Designing a minibinder against methylmalonyl-CoA epimerase

The starting design has 78 residues, forming two helices and a connecting loop that lie against methylmalonyl-CoA epimerase from a Gemmatimonadota bacterium.

Target: MDHAAIAVRSFGQMVPLLEQLSGSKATRPERVERQGVEVCFVGNVELIRPLSEDNGVARFIDRRGPGLHHIAYRVPDVAHAMETLAALGYRFTSEEPMAGAGGHRIAFMHPRSTGGVLVELVEQA

Starting binder: SKEELKRLFKEFFRLARRFKNLMNSILRAMGMPVKEEDPDDFIPPIKKSEVPEALKQLKETEKEMKEVSKEIHKVEEQ

The predicted pose of the binder on its target:
């Protein structure tokens, strides 16, 4: 597992708690313009704040409240992993890899096919 | 084998669901208003005093996911 991502409306209250629990300091918030979010890491936990209301993370929070948004899993080749998993009956939210934070290729597995977890595949360089 | 890979991915996603439910249980105990439950999810209510034990279980689950991930990569290399 590469990281776990938690959807929040504000970094304020959660950052001190996660710093205490992990012993790590929070990173400087960074905009991920393609996803319309601001992100901050505390150890291997990613906090994701939506920058607008017409955003998938904002809709997630509206429906399910703040909480765990996704779990990220590193793979050597996202396109190949998508083909392998599709052949085993798993589904993705897109047909092709997309660019994620830091320009790494990513893809999201549909939670219906994983038992209710949004799983992100992240290409390892 | 393909059958072995199927089994390993099935185990990985079972562990991922356990991780999700544990994390949300901890977050709720710490005051985050986790609102919606998927019909397939159960987020056990835990007290704030139970968070240290729940964190231990979360880390054990993450370790098991890492071990399954290593096995998946090994099978894919064959």
């Amino acid at each position: 597992m590469d990281h776990a991502a938690i959807a929040v409306r504000s970094f304020g209250q959660m950052v001190p708690l996660l710093e205490q629990l992990s012993g790590s300091k929070a990173t400087r918030p960074e905009r991920v313009e393609r996803q319309g979010v601001e992100v901050c890491f505390v150890g291997n936990v990613e906090l994701i704040r939506p920058l607008s209301e017409d955003n998938g993370v904002a809709r997630f929070i509206d429906r399910r409240g703040p909480g765990l948004h996704h779990i990220a899993y590193r793979v050597p080749d996202v396109a190949h992993a998508m083909e392998t998993l599709a052949a085993l009956g798993y589904r993705f939210t897109s047909e092709e890899p997309m660019a994620g934070a830091g320009g790494h290729r990513i893809a999201f597995m549909h939670p219906r096919s994983t038992g209710g977890v949004l799983v992100e595949l992240v290409e390892q360089a | 084998s393909k059958e072995e890979l199927k089994r390993l991915f099935k185990e990985f996603f079972r562990l991922a669901r356990r991780f999700k439910n544990l994390m949300n249980s901890i977050l709720r105990a710490m005051g985050m208003p986790v609102k919606e439950e998927d019909p397939d999810d159960f987020i056990p209510p835990i007290k704030k005093s139970e968070v240290p034990e729940a964190l231990k279980q979360l880390k054990e689950t993450e370790k098991e996911m890492k071990e399954v991930s290593k096995e998946i990569h090994k099978v894919e290399e064959q």

All structures here are computed, so every binding effect is a prediction rather than a measurement.

The binder's first helix supplies most of the interface. Its Phe9 and Phe13 sit against target Leu85 and Tyr90, and its Phe19 covers target Met1, Ala4 and Ile71. The loop follows target Arg64 to Pro66, while the second helix reaches target Leu21, Asn44 and Tyr73. Each design below is built on the best so far, called the parent, and all substitutions are in the binder.

1. Against the parent, the Asp40→Tyr design wins on predicted affinity. The loop aspartate has no lasting partner, whereas tyrosine lies against target Gly115 and Gly116. Glycines leave their backbone accessible, which probably suits a flat ring. Tyr40 is carried forward.

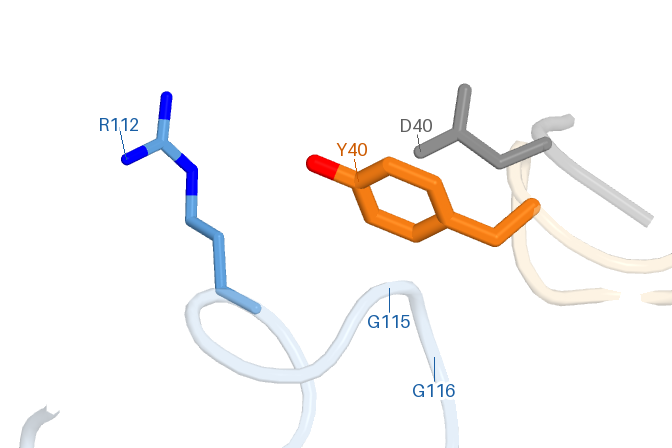
Asp40→Tyr, with the old side chain gray, the new one orange, and target Arg112, Gly115 and Gly116 blue. Each close-up shows one of several predicted models, with close polar atoms joined by dashes; the discussion ignores those that don't recur across predictions.

2. With Phe12→Tyr and Phe19→Tyr, modelled binding is stronger than the parent's. On the first helix, Tyr12 still touches target Tyr73 and adds a hydrogen bond to the backbone of target Met1, while Tyr19 keeps the same neighbours. The new bond is a plausible cause, though the two effects cannot be separated. Both tyrosines are kept.

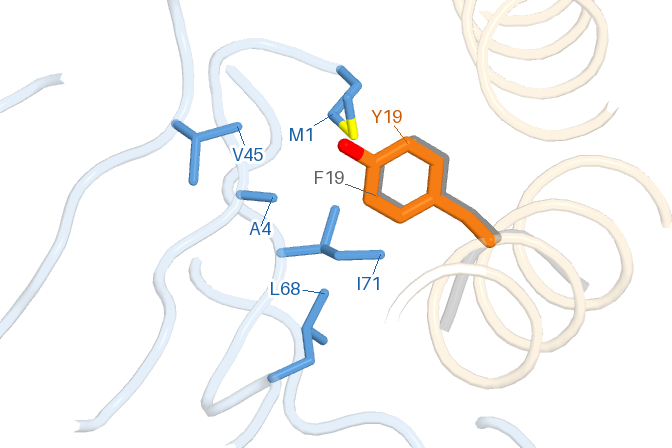
Phe19→Tyr among target Met1, Ala4, Val45, Leu68 and Ile71.

3. After Phe9→Ile, computed affinity is lower. The phenylalanine spans target Tyr73, Leu85, Leu88 and Tyr90, but isoleucine reaches only Leu85 and Tyr90 of that group. Hydrophobicity alone seems insufficient without the ring's breadth, and Phe9 stays.

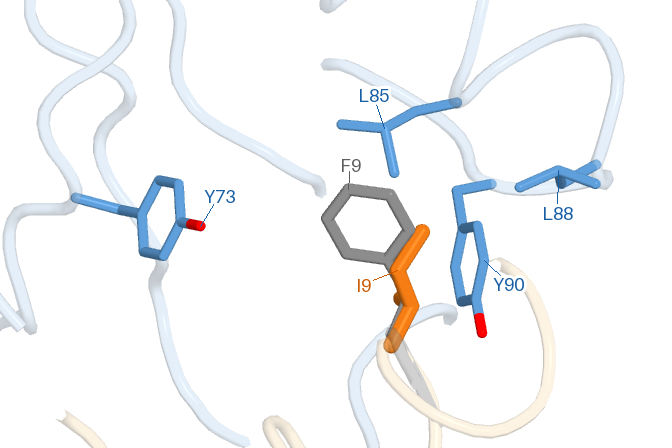
Phe9→Ile beside target Tyr73, Leu85, Leu88 and Tyr90.

4. Lys2→Gln with Met32→Phe is predicted to beat the parent on binding. Either residue at position 2 touches target Leu88. In the loop, Phe32 retains target Gln13 and Met14 and trades target Pro66 for Leu17, a reasonable partner for a nonpolar ring. Nearby, binder Glu36 gains a salt bridge and a backbone hydrogen bond with target Arg64, so some benefit may be indirect. Both substitutions join the parent.

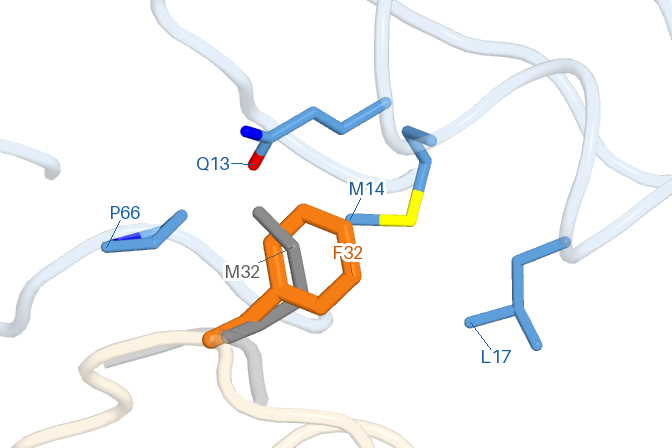
Met32→Phe near target Gln13, Met14, Leu17 and Pro66.

5. The Lys6→Arg, Ala16→Gln design is expected to be a worse binder than the parent. Arg6 adds a hydrogen bond to the backbone of target Leu88. Position 16 switches from target Val117 to Ile71, which binder Tyr19 stops touching. Glutamine may crowd a space that alanine fits. Neither substitution is kept.

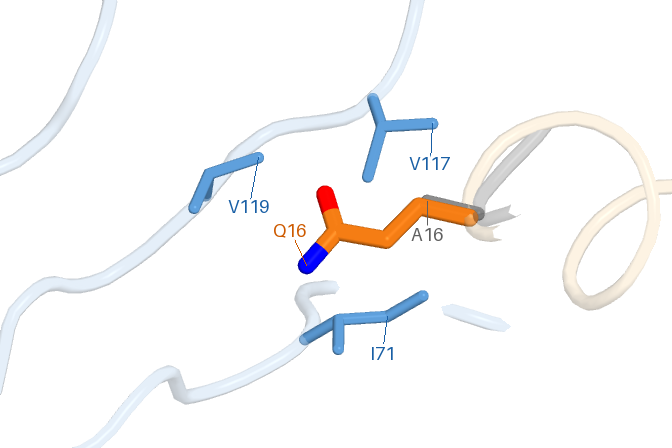
Ala16→Gln with target Ile71, Val117 and Val119.

6. Modelled together, Val34→Lys and Lys66→Tyr appear to impair binding. Both original residues only graze the target. Lys34 hydrogen-bonds to the backbone of target Arg64, but binder Glu36 loses its own backbone bond there, and Tyr66 finds no stable partner. The loop may be exchanging one arrangement for a poorer one, and the parent stands.

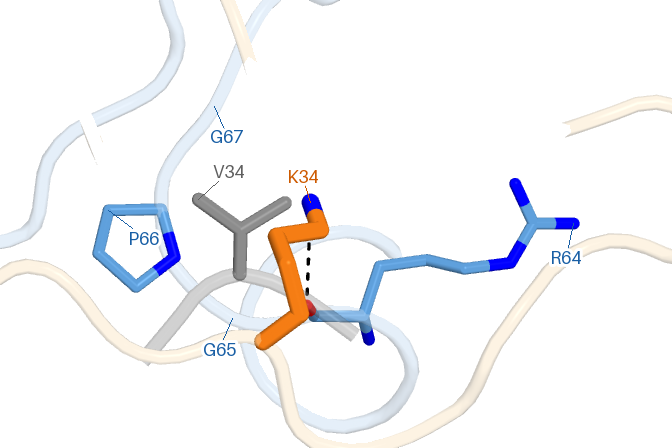
Val34→Lys along target Arg64, Gly65, Pro66 and Gly67.

7. Against the parent, Phe32→Lys with Lys35→His loses heavily on predicted affinity. Lys32 still reaches target Met14 and Leu17 and bonds to the backbone of target Gln13, but a charge on this nonpolar patch is probably costly. His35 preserves the backbone bond to target Arg64, although binder Glu36 lets go of that arginine. Both are dropped.

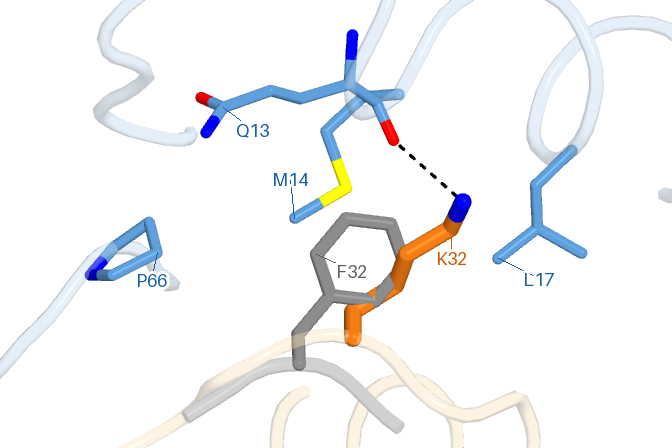
Phe32→Lys near target Gln13, Met14, Leu17 and Pro66.

8. For Met23→Phe with Phe32→Tyr, computed binding is weaker than the parent's. Phe23 keeps target Ile6 and Leu68 and adds target Leu18 and Val45, while binder Leu27 loses target Ile6. Tyr32 bonds to the backbone of target Met14 but gives up target Leu17. The new contacts apparently fail to repay the disturbed packing, so the parent remains.

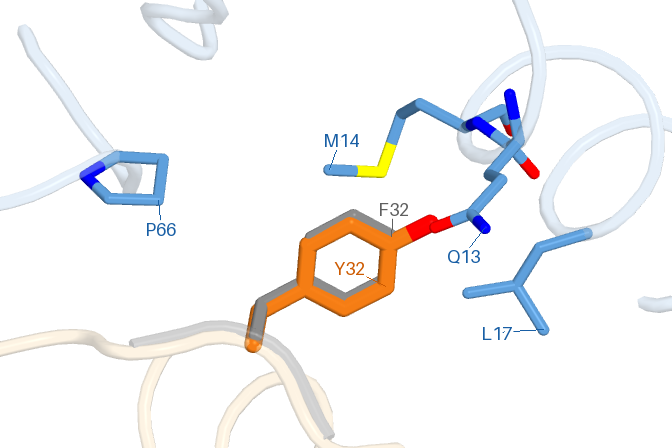
Phe32→Tyr near target Gln13, Met14, Leu17 and Pro66.

9. After Phe13→Ser and Pro39→Asn, predicted affinity is lower. Phe13 nestles among target Leu85, Tyr90, Met109, Thr114 and Val119, of which serine retains only the threonine. Asn39 also loses the proline's contact with target Gly116. Either loss could account for the result, and neither substitution is retained.

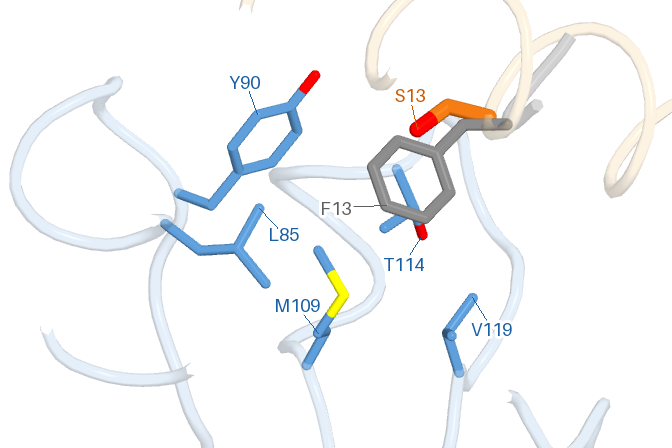
Phe13→Ser among target Leu85, Tyr90, Met109, Thr114 and Val119.

10. Leu55→Ile with Lys66→Leu is predicted to roughly tie with the parent. On the second helix, isoleucine meets target Leu21 as leucine does. Lys66 only brushes target Met1, and Leu66 makes no persistent contact. The interface chemistry changes little, and the parent is unchanged.

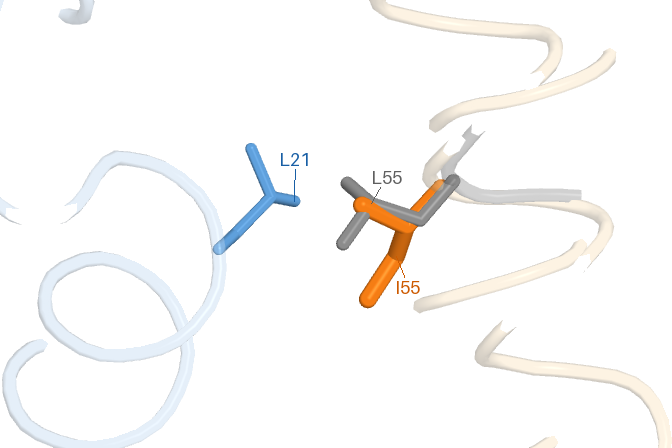
Leu55→Ile beside target Leu21.

11. The Tyr19→Trp, Pro33→Thr design is modelled as a worse binder than the parent. Tryptophan touches the same target residues as tyrosine, but binder Lys20 loses target Val117 and binder Met23 loses target Leu68, suggesting that the larger ring displaces its neighbours. Thr33 also loosens the contact that proline makes with target Pro66. Both are set aside.

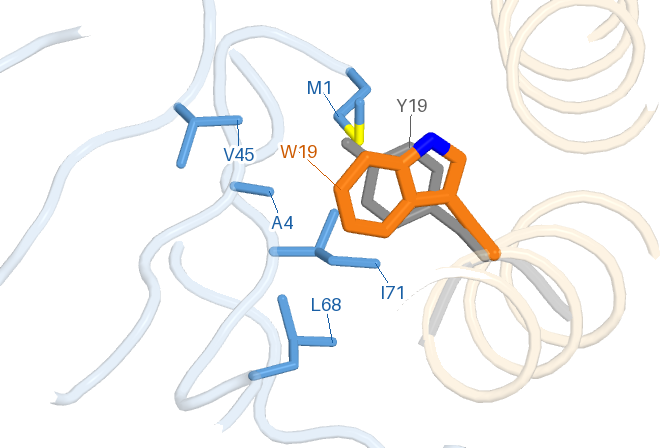
Tyr19→Trp among target Met1, Ala4, Val45, Leu68 and Ile71.

12. In the model, Leu27→Met with Leu55→Lys appears to weaken binding. Met27 adds target Pro66 and Gly67 to the leucine's contacts. Lys55 keeps target Leu21 and extends to target Leu17, which binder Met30 and Phe32 no longer touch. A charged side chain may be intruding on a hydrophobic cluster. The parent is retained.

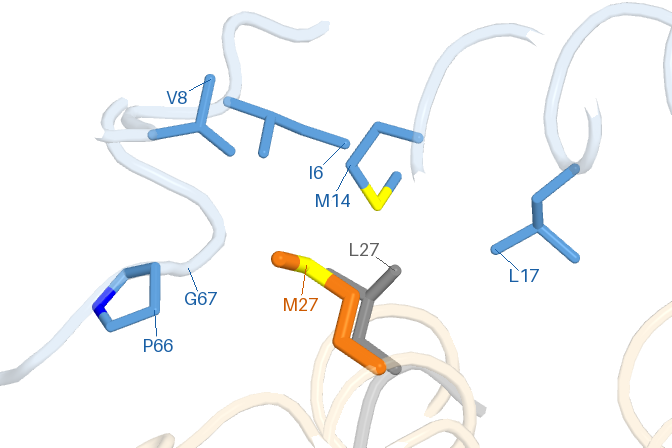
Leu27→Met with target Ile6, Met14, Leu17, Pro66 and Gly67.

13. Against the parent, Phe9→Glu loses on computed affinity. Of the ring's partners, glutamate keeps only target Tyr90, and binder Phe13 loses target Leu85, as it does with Ile9. Both replacements suggest that this patch needs broad nonpolar coverage, so Phe9 again stays.

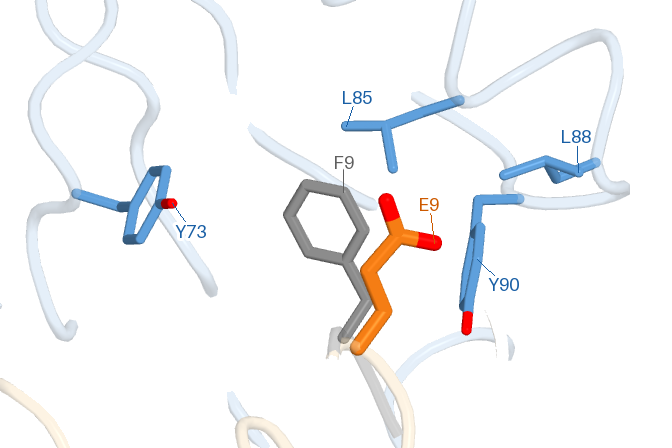
Phe9→Glu beside target Tyr73, Leu85, Leu88 and Tyr90.

14. With Lys20→Ile and Pro39→Lys, predicted binding is far weaker than the parent's. Ile20 keeps target Leu68 and Val117 and adds target Ile71, but cannot make the lysine's hydrogen bond to the backbone of target Gly116. Position 39 loses hold of the same glycine. Releasing it from both helix and loop may explain the large drop, and the pair is discarded.

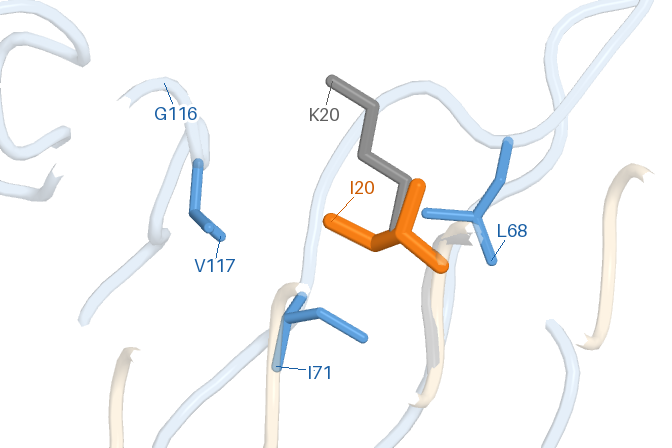
Lys20→Ile with target Leu68, Ile71, Gly116 and Val117.

15. After Phe32→Lys and Val34→Tyr, modelled affinity is much lower. This time Lys32 has no stable contact, forfeiting target Gln13, Met14 and Leu17, and Tyr34 skims the surface much as valine does. Both designs containing Lys32 fall sharply, which points to that substitution without isolating it. The parent stands.

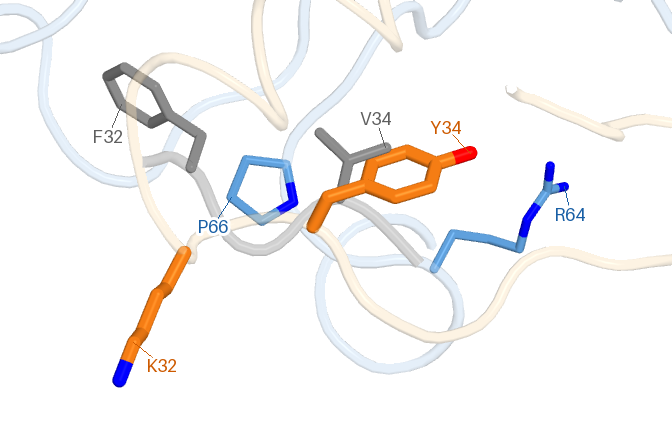
Phe32→Lys and Val34→Tyr, with the old binder overlaid on the new pose and target Arg64 and Pro66 drawn.

16. Val34→Ile with Lys35→Phe is expected to lose to the parent on binding. Ile34 settles against target Pro66, and Phe35 preserves the lysine's contacts with target Arg64 and Gly65. These local contacts do not explain the loss, though binder Glu36 parting from target Arg64 may contribute. Neither substitution is kept.

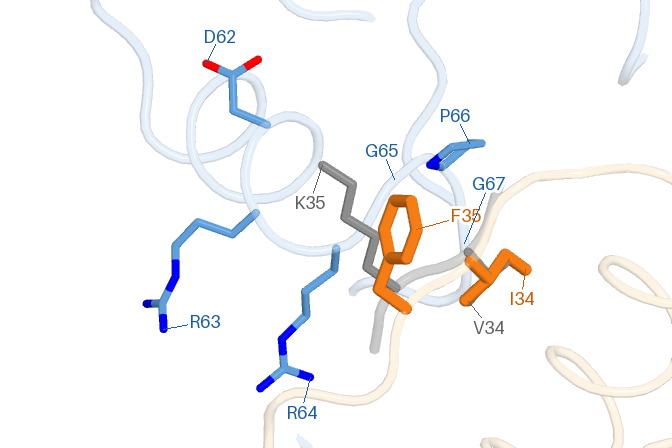
Lys35→Phe and Val34→Ile along target Asp62 through Gly67.

17. The Tyr19→Ala design is predicted to be a far worse binder than the parent. The ring covers target Met1, Ala4, Leu68 and Ile71, whereas alanine scarcely reaches the isoleucine. As a lone substitution, this ties the large loss to position 19, probably through an unfilled hydrophobic pocket. Tyr19 stays.

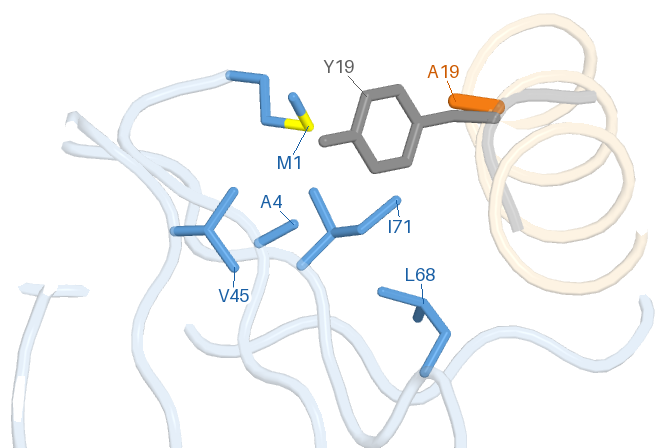
Tyr19→Ala among target Met1, Ala4, Val45, Leu68 and Ile71.

The best overall is design 4, which carries Lys2→Gln, Phe12→Tyr, Phe19→Tyr, Met32→Phe and Asp40→Tyr. It is predicted to bind far better than the start, with a confidently modelled interface.

Final binder: SQEELKRLFKEYFRLARRYKNLMNSILRAMGFPVKEEDPYDFIPPIKKSEVPEALKQLKETEKEMKEVSKEIHKVEEQ

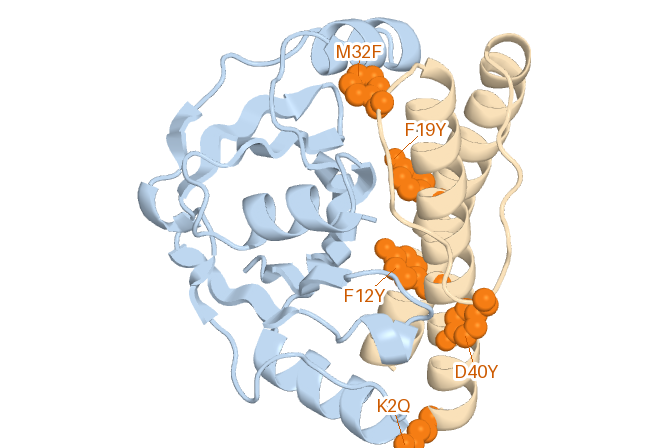
The final complex, with the target pale blue, the binder pale orange and side chains that differ from the start as orange spheres.

For this target, the predictions favor an aromatic face on the binder's first helix. That means phenylalanines at 9 and 13 against target Leu85 and Tyr90, a tyrosine at 12 that can bond to the backbone of target Met1, and a tyrosine-sized ring at 19. In the loop they favor tyrosine at 40 beside target Gly115 and phenylalanine at 32 against target Met14 and Leu17. Positions 9, 19 and 40 have the cleanest evidence, since each is changed alone.

Paired substitutions also suggest keeping binder position 16 small, position 55 aliphatic, and Lys20 and Pro39 in place around target Gly116. The predictions disfavor shrinking the rings, putting charge at 9 or 32, adding bulk at 19 or 23, and loop changes that pull binder Glu36 away from target Arg64.